User: The site I'm looking at on SecB, the bacterial protein-export chaperone, poses a mixed chemical problem. It has greasy leucines and aromatic rings, charged side chains set among them, and a β-strand whose backbone can still pair with another strand. A 75-residue minibinder has to satisfy all three. Here are the two sequences.
Target, SecB: MADESTSNPAAGDQGADAQGTDTGFTIHTQYIKDLSVENPNAPHVFMEMKEAPAVTVNLDVTASRLQENTYEVSLHANVKATVQDKSAFVIELTYGGVVTVEGEVPGEKRETLLLIEAPRYLFPTARNIIGGATRDAGYPPLLINPVDFAKLYREQKAAWQKQQAEQAQQSSDGGADA
Starting binder: GEKMRVTVTQDKDGNFTVEIKANSPKFADYVVEVEAHKAKDGKRVLVSIFDPNGDIVELRRVRNLPKGSKVTVEV
How does the starting design meet the site?

Model: Mostly through its strand 5. There the backbones of V57, L59 and R61 pair with the target's R65, A63 and V61. The side chain of L59 reaches the target's A63, E111, L114 and L115, and I56, just before the strand, touches Y71, R110, E111 and L114. On strands 3 and 4, L46 covers the target's L115 and Q156, while E35 and R44 form salt bridges with K157 and E155. All of this, including every gain, loss or tie we discuss, is computed; nothing has been measured in a laboratory.

User: Start with L59, which sits among the target's A63, E111, L114 and L115. Claim: the L59A mutant is a better binder than the parent sequence. Agree or disagree?

Model: Disagree; it is predicted to bind far worse, so L59 stays. The model gives no trustworthy placement for A59, so its contacts can't be read. The likely reason is size: alanine is too small to fill the space leucine occupied beside the target's two leucines.

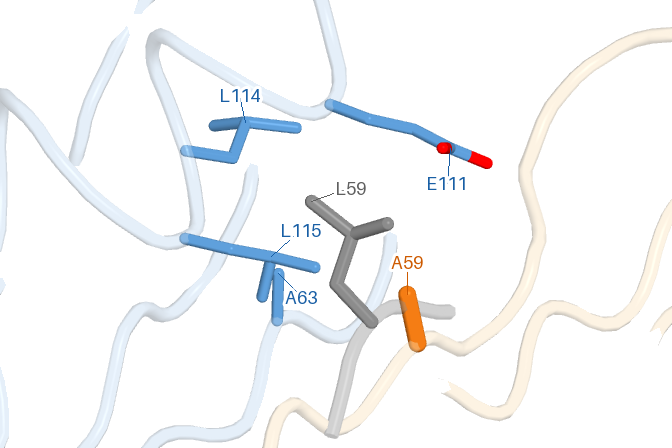
Close-up of L59A, with the old side chain in gray, the new one in orange and the target's A63, E111, L114 and L115 in blue. The close-ups each come from a single predicted structure, whose polar contacts are dashed; the discussion ignores those that don't recur across predictions.

User: What about keeping the length but adding polarity, with L59Q? The contacts at stake are the same four target residues. Would this mutant bind the target weaker than the parent sequence, or stronger?

Model: Weaker, most likely, and by a large predicted margin. The parent is unchanged. Again the model settles on no reliable pose. Glutamine is about as long as leucine, so size alone is an unlikely culprit; its polar amide probably sits poorly against the target's L114 and L115.

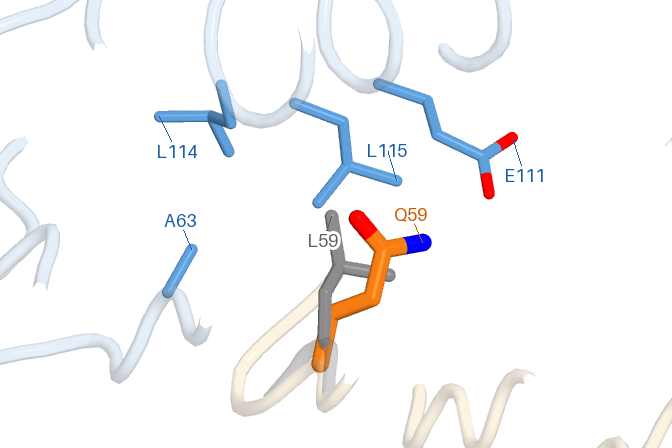
Close-up of L59Q laid onto the earlier design's pose, near the target's A63, E111, L114 and L115.

User: Then a substitution that stays greasy: L59I, the same atoms branched differently. Does it compromise recognition of the target?

Model: Yes, recognition is predicted to be compromised, plainly though less drastically than with alanine or glutamine. L59 is kept. I59 still pairs through its backbone with the target's A63, but its side chain now reaches only L115, and the binder's L46 loses its own contact with L115. Isoleucine is as nonpolar as leucine, so shape seems to matter here as well as greasiness.

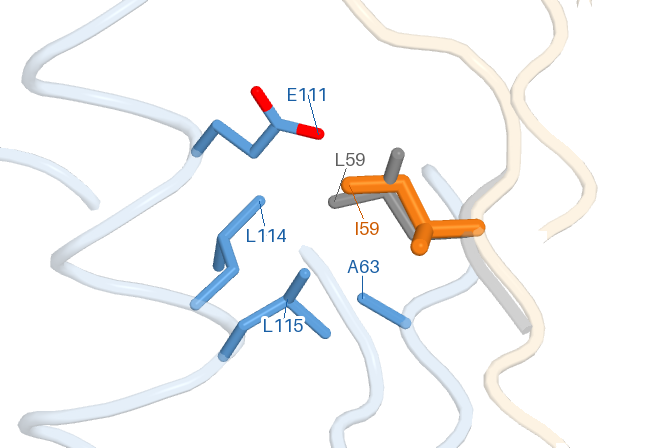
Close-up of L59I, with the target's A63, E111, L114 and L115.

User: Next, a double mutant, I56Q with E58M. I56 has a backbone hydrogen bond to the target's Y71 and touches Y71, R110, E111 and L114. E58 hydrogen-bonds to S64 and rests against it. Does the pair retain, exceed or fall short of the parent sequence's binding?

Model: It falls far short in the predictions, and neither substitution is carried forward. There is no dependable pose to read. Putting a polar glutamine where isoleucine met the target's L114 is a plausible cause, but the two changes came together, so the blame can't be assigned.

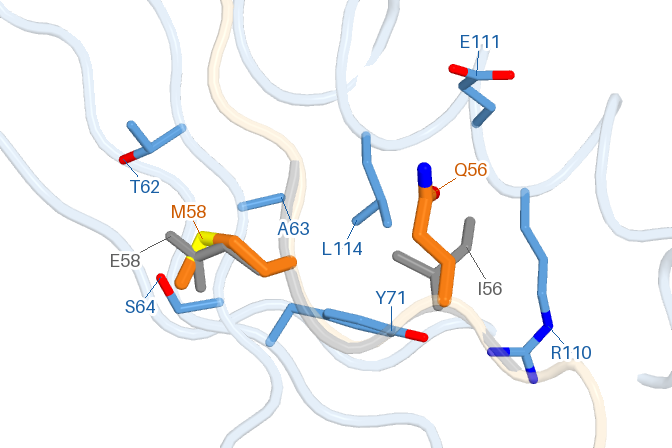
Close-up of I56Q and E58M laid onto the earlier design's pose, with the target's T62, A63, S64, Y71, R110, E111 and L114.

User: Another pair: K3T and H37A. K3 lies in a loop with no steady contact to the target. H37, on strand 3, hydrogen-bonds to the target's Q156 and touches Q156 and A159. Does this make the binder a better binder?

Model: Yes, it is predicted to, by a clear step, so both substitutions join the parent sequence. T3 still touches nothing steadily, and A37 keeps only A159. Elsewhere, the binder's R63 picks up contact with the target's L152. The direct contacts at 37 shrink, so they don't explain the gain, and the pair leaves the credit undivided.

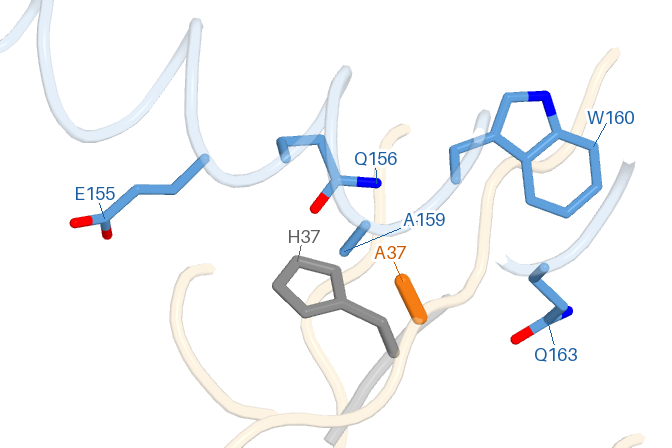
Close-up of H37A, with the target's E155, Q156, A159, W160 and Q163.

User: Now L46T on strand 4, where L46 touches the target's L115 and Q156. What does that substitution do to the interaction with the target?

Model: It loosens the interaction severely, by prediction, and L46 remains. No reliable pose emerges for T46. Threonine is smaller and more polar than leucine, so it probably offers the target's L115 much less greasy surface.

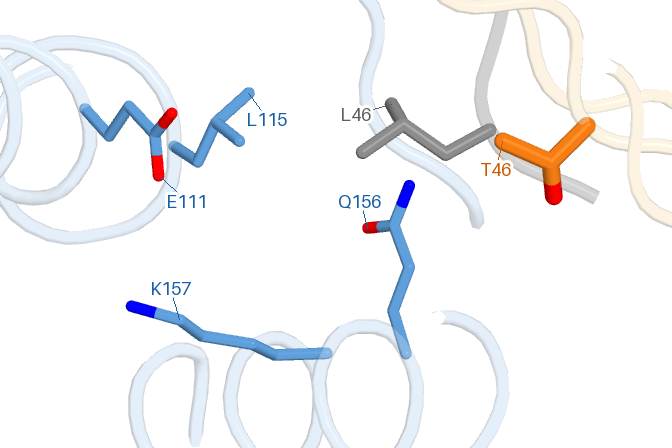
Close-up of L46T, with the target's E111, L115, Q156 and K157.

User: Back to strand 5 for R61M. In the current model R61 pairs with the target's V61 through its backbone, and its side chain makes no steady contact. Claim: this mutant is a better binder than the parent sequence. Agree or disagree?

Model: Agree; it is predicted to bind better, and M61 is carried forward with T3 and A37. The backbone pairing with V61 survives, and the new side chain touches the target's L115 and Y153. An uncharged, flexible methionine probably suits that leucine and aromatic ring better than arginine did.

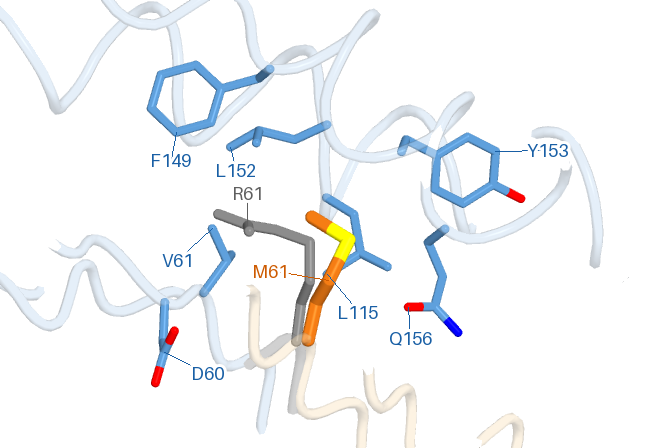
Close-up of R61M, with the target's D60, V61, L115, F149, L152, Y153 and Q156.

User: Try A36I together with E58R. A36 has a backbone hydrogen bond to the target's Q163, and E58 still hydrogen-bonds to S64 and rests on it. Would the double mutant bind weaker than the parent sequence, or stronger?

Model: Weaker, most likely, with a large predicted drop, so both positions stay as they were. R58 keeps the hydrogen bond and the contact with the target's S64. I36 loses the bond to Q163 and only grazes Q156, W160 and Q163. That makes the bulkier residue at 36 the likelier suspect, though neither change was tried alone.

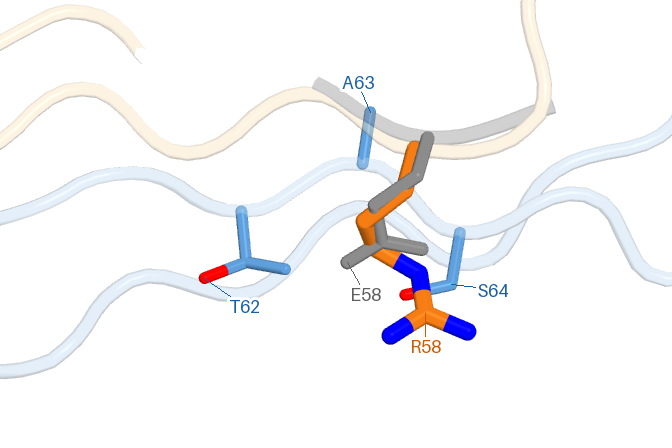
Close-up of E58R, with the target's T62, A63 and S64.

User: At the end of strand 5, R63M. R63 hydrogen-bonds through its backbone to the target's D60 and touches L152. Does replacing it compromise recognition of the target?

Model: No, recognition is predicted to improve, and M63 joins the parent sequence. It holds the backbone bond to D60 and now reaches the target's L59, F149 and L152. A nonpolar side chain probably suits that greasy cluster better than a charged one. There are shifts elsewhere too: the binder's R44 gains a hydrogen bond to Q156 and L46 recovers L115, while I56 loses L114.

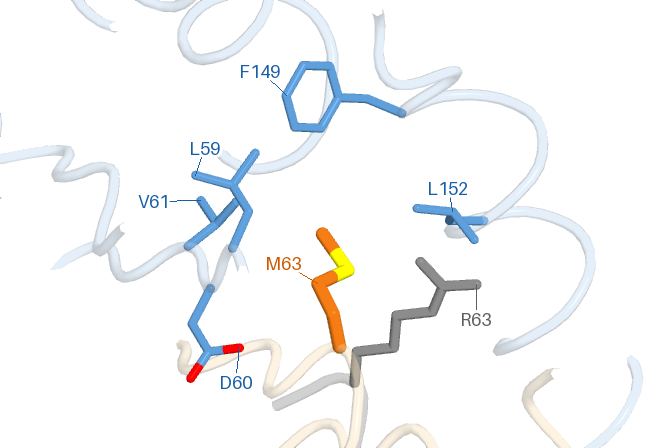
Close-up of R63M, with the target's L59, D60, V61, F149 and L152.

User: E58V, on its own this time. E58 hydrogen-bonds to the target's S64 and sits against it. Does the mutant retain, exceed or fall short of the parent sequence's binding?

Model: It roughly retains it, according to the prediction. With no gain, E58 stays in the parent. V58 has no hydrogen bond and makes only light contact with the target's A63 and S64, and the binder's L59 loses its side-chain contact with A63. The E58 hydrogen bond therefore seems to add little on balance.

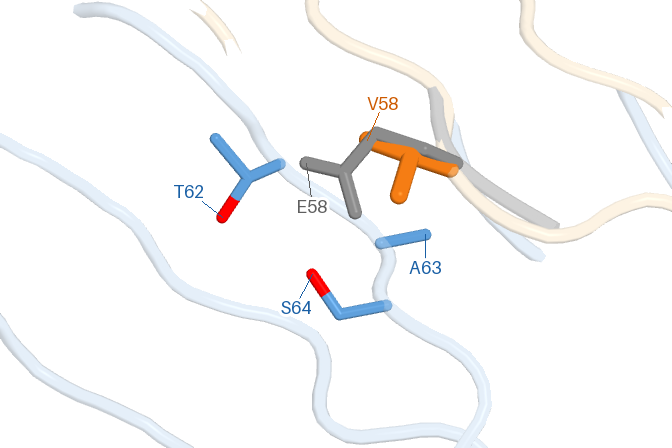
Close-up of E58V, with the target's T62, A63 and S64.

User: Now E58S with M63R. E58 has its bond to the target's S64; M63 touches L59, F149 and L152 and bonds to D60 through its backbone. Does the pair make this a better binder?

Model: No, a worse one by prediction, so E58 and M63 both stay. The side chain of S58 hydrogen-bonds to the backbone of the target's A63. R63 keeps L152 but loses L59, F149 and the bond to D60. Methionine had already beaten arginine at 63 by itself in the predictions, so that reversal probably accounts for some of the loss; the share due to S58 is unknown.

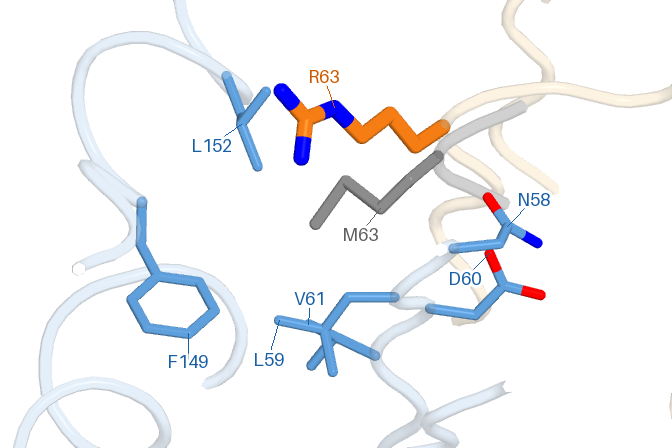
Close-up of M63R, with the target's N58, L59, D60, V61, F149 and L152.

User: What does M61F do to the interaction with the target? M61 now touches L115 and Q156, with its backbone paired to V61.

Model: Nothing notable; the interaction is predicted to hold at about the same strength, and M61 is kept. F61 preserves the backbone pairing and touches the target's L115, L152, Y153 and Q156. Those extra contacts bring no predicted gain. The position seems to accept either nonpolar side chain.

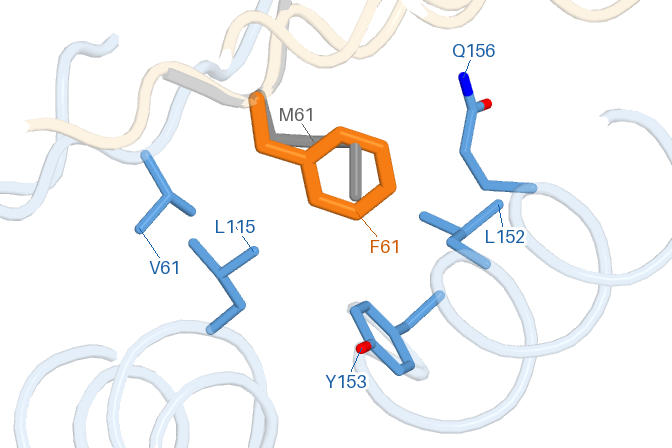
Close-up of M61F, with the target's V61, L115, L152, Y153 and Q156.

User: Consider E35A with L59D. E35 has a backbone hydrogen bond to the target's Q156, a salt bridge with K157 and contact with W160. L59 still sits among A63, E111, L114 and L115. Claim: this mutant is a better binder than the parent sequence. Agree or disagree?

Model: Disagree; it is predicted to bind far worse, and the parent stands. A35 retains only W160. D59 keeps its backbone pairing with A63 but loses L114 and lies close to the target's E111. Two negative charges there should repel, which is a likely contributor, although the pairing with E35A prevents a clean verdict.

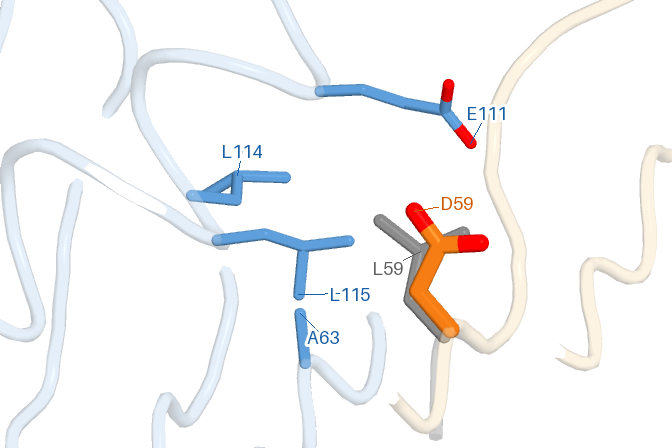
Close-up of L59D, with the target's A63, E111, L114 and L115.

User: R60Y plus M61K, neighbors on strand 5. R60 touches the target's T62, while M61 touches L115 and Q156 and pairs with V61. Would this mutant bind weaker than the parent sequence, or stronger?

Model: Weaker, most likely, and the predicted loss is large. R60 and M61 remain. No pose is reliable enough to show new contacts. Returning a positive charge to 61, near the target's L115, may well hurt, but R60Y was never tested separately.

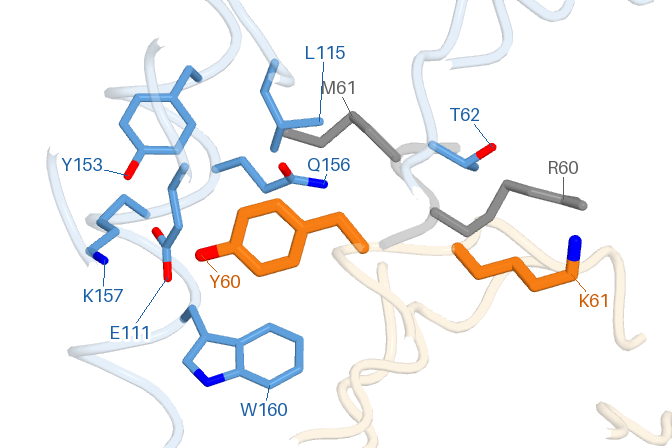
Close-up of R60Y and M61K, with the target's T62, E111, L115, Y153, Q156, K157 and W160.

User: T17N is on strand 2, where T17 has no steady contact with the target. Does it compromise recognition?

Model: No, recognition is predicted to be essentially unaffected, and T17 stays. N17 makes no steady contact either, so swapping one small polar residue for another here probably leaves the interface alone.

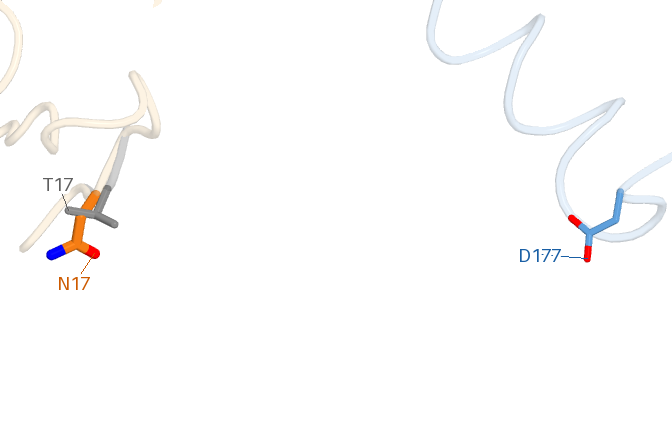
Close-up of T17N, with the target's D177.

User: L46F puts a ring on strand 4, where L46 touches the target's L115 and Q156. Does it retain, exceed or fall short of the parent sequence's binding?

Model: It falls short, by a plain predicted margin, so L46 is kept. F46 actually touches more of the target: E111, L115, Y153 and K157. Yet the binder's A37 and R44 lose their contacts with Q156, and R44 also loses L152. The larger ring may be disturbing its neighbors.

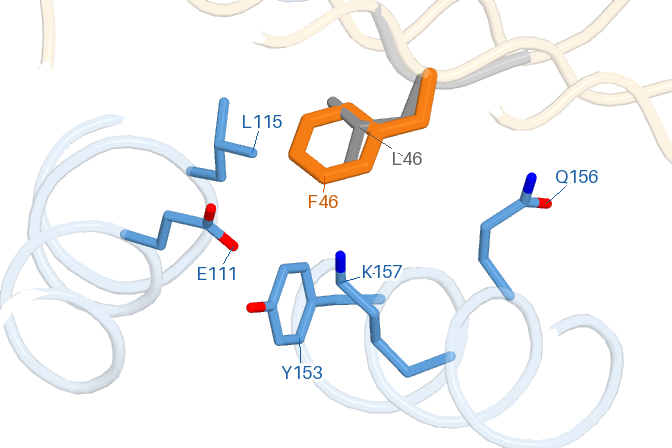
Close-up of L46F, with the target's E111, L115, Y153, Q156 and K157.

User: And E35K, which reverses the charge at a residue that bridges to the target's K157, bonds to Q156 through its backbone and touches W160. Does it make this a better binder?

Model: No, it's predicted to be no different, and E35 stays. K35 keeps the backbone bond to Q156 and the contact with W160, but the salt bridge is gone. Lysine can't pair with the target's K157, so that bridge probably contributes little overall.

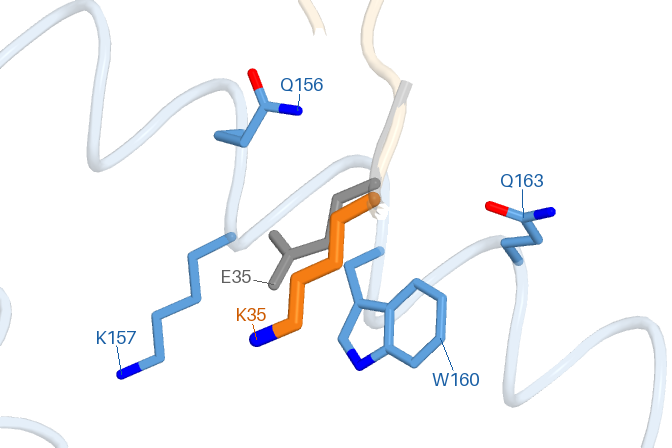
Close-up of E35K, with the target's Q156, K157, W160 and Q163.

User: So which sequence comes out on top?

Model: The parent as it now stands, with K3T, H37A, R61M and R63M. It is predicted to bind far better than the starting design, and its modelled interface is confident.
Final binder: GETMRVTVTQDKDGNFTVEIKANSPKFADYVVEVEAAKAKDGKRVLVSIFDPNGDIVELRMVMNLPKGSKVTVEV

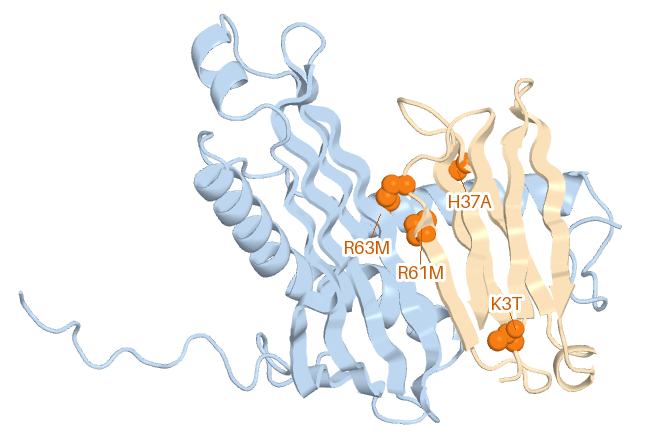
The whole final complex, with the target in pale blue, the binder in pale orange and the side chains that differ from the start as orange spheres.

User: What does this target want from a binder, then?

Model: The predictions favor a strand that pairs with the target's V61, A63 and R65 and carries well-shaped greasy side chains. Position 59 is the most demanding: leucine beats alanine, glutamine and isoleucine there, and aspartate fails in a pair, beside the target's E111. Position 46 also wants leucine, since threonine is probably too small and polar and phenylalanine, despite more contacts, is predicted to do worse.

Positions 61 and 63 face the target's L115 and its L59, F149 and L152. Both prefer methionine to arginine in the predictions; phenylalanine does equally well at 61, and lysine there looks risky, though it was tried only alongside R60Y. I56 is probably best left greasy, but its one replacement came with E58M.

Other positions are more forgiving. E58 can become valine and E35 lysine at no predicted cost, so neither polar contact looks essential. Alanine at 37 is favored only as part of a pair with K3T, and isoleucine at 36 is doubtful for the same kind of reason. Above all, the predictions favor avoiding polar or charged side chains against the target's leucines, and they give no reason to assume that a bigger side chain or a longer list of contacts will raise the predicted affinity.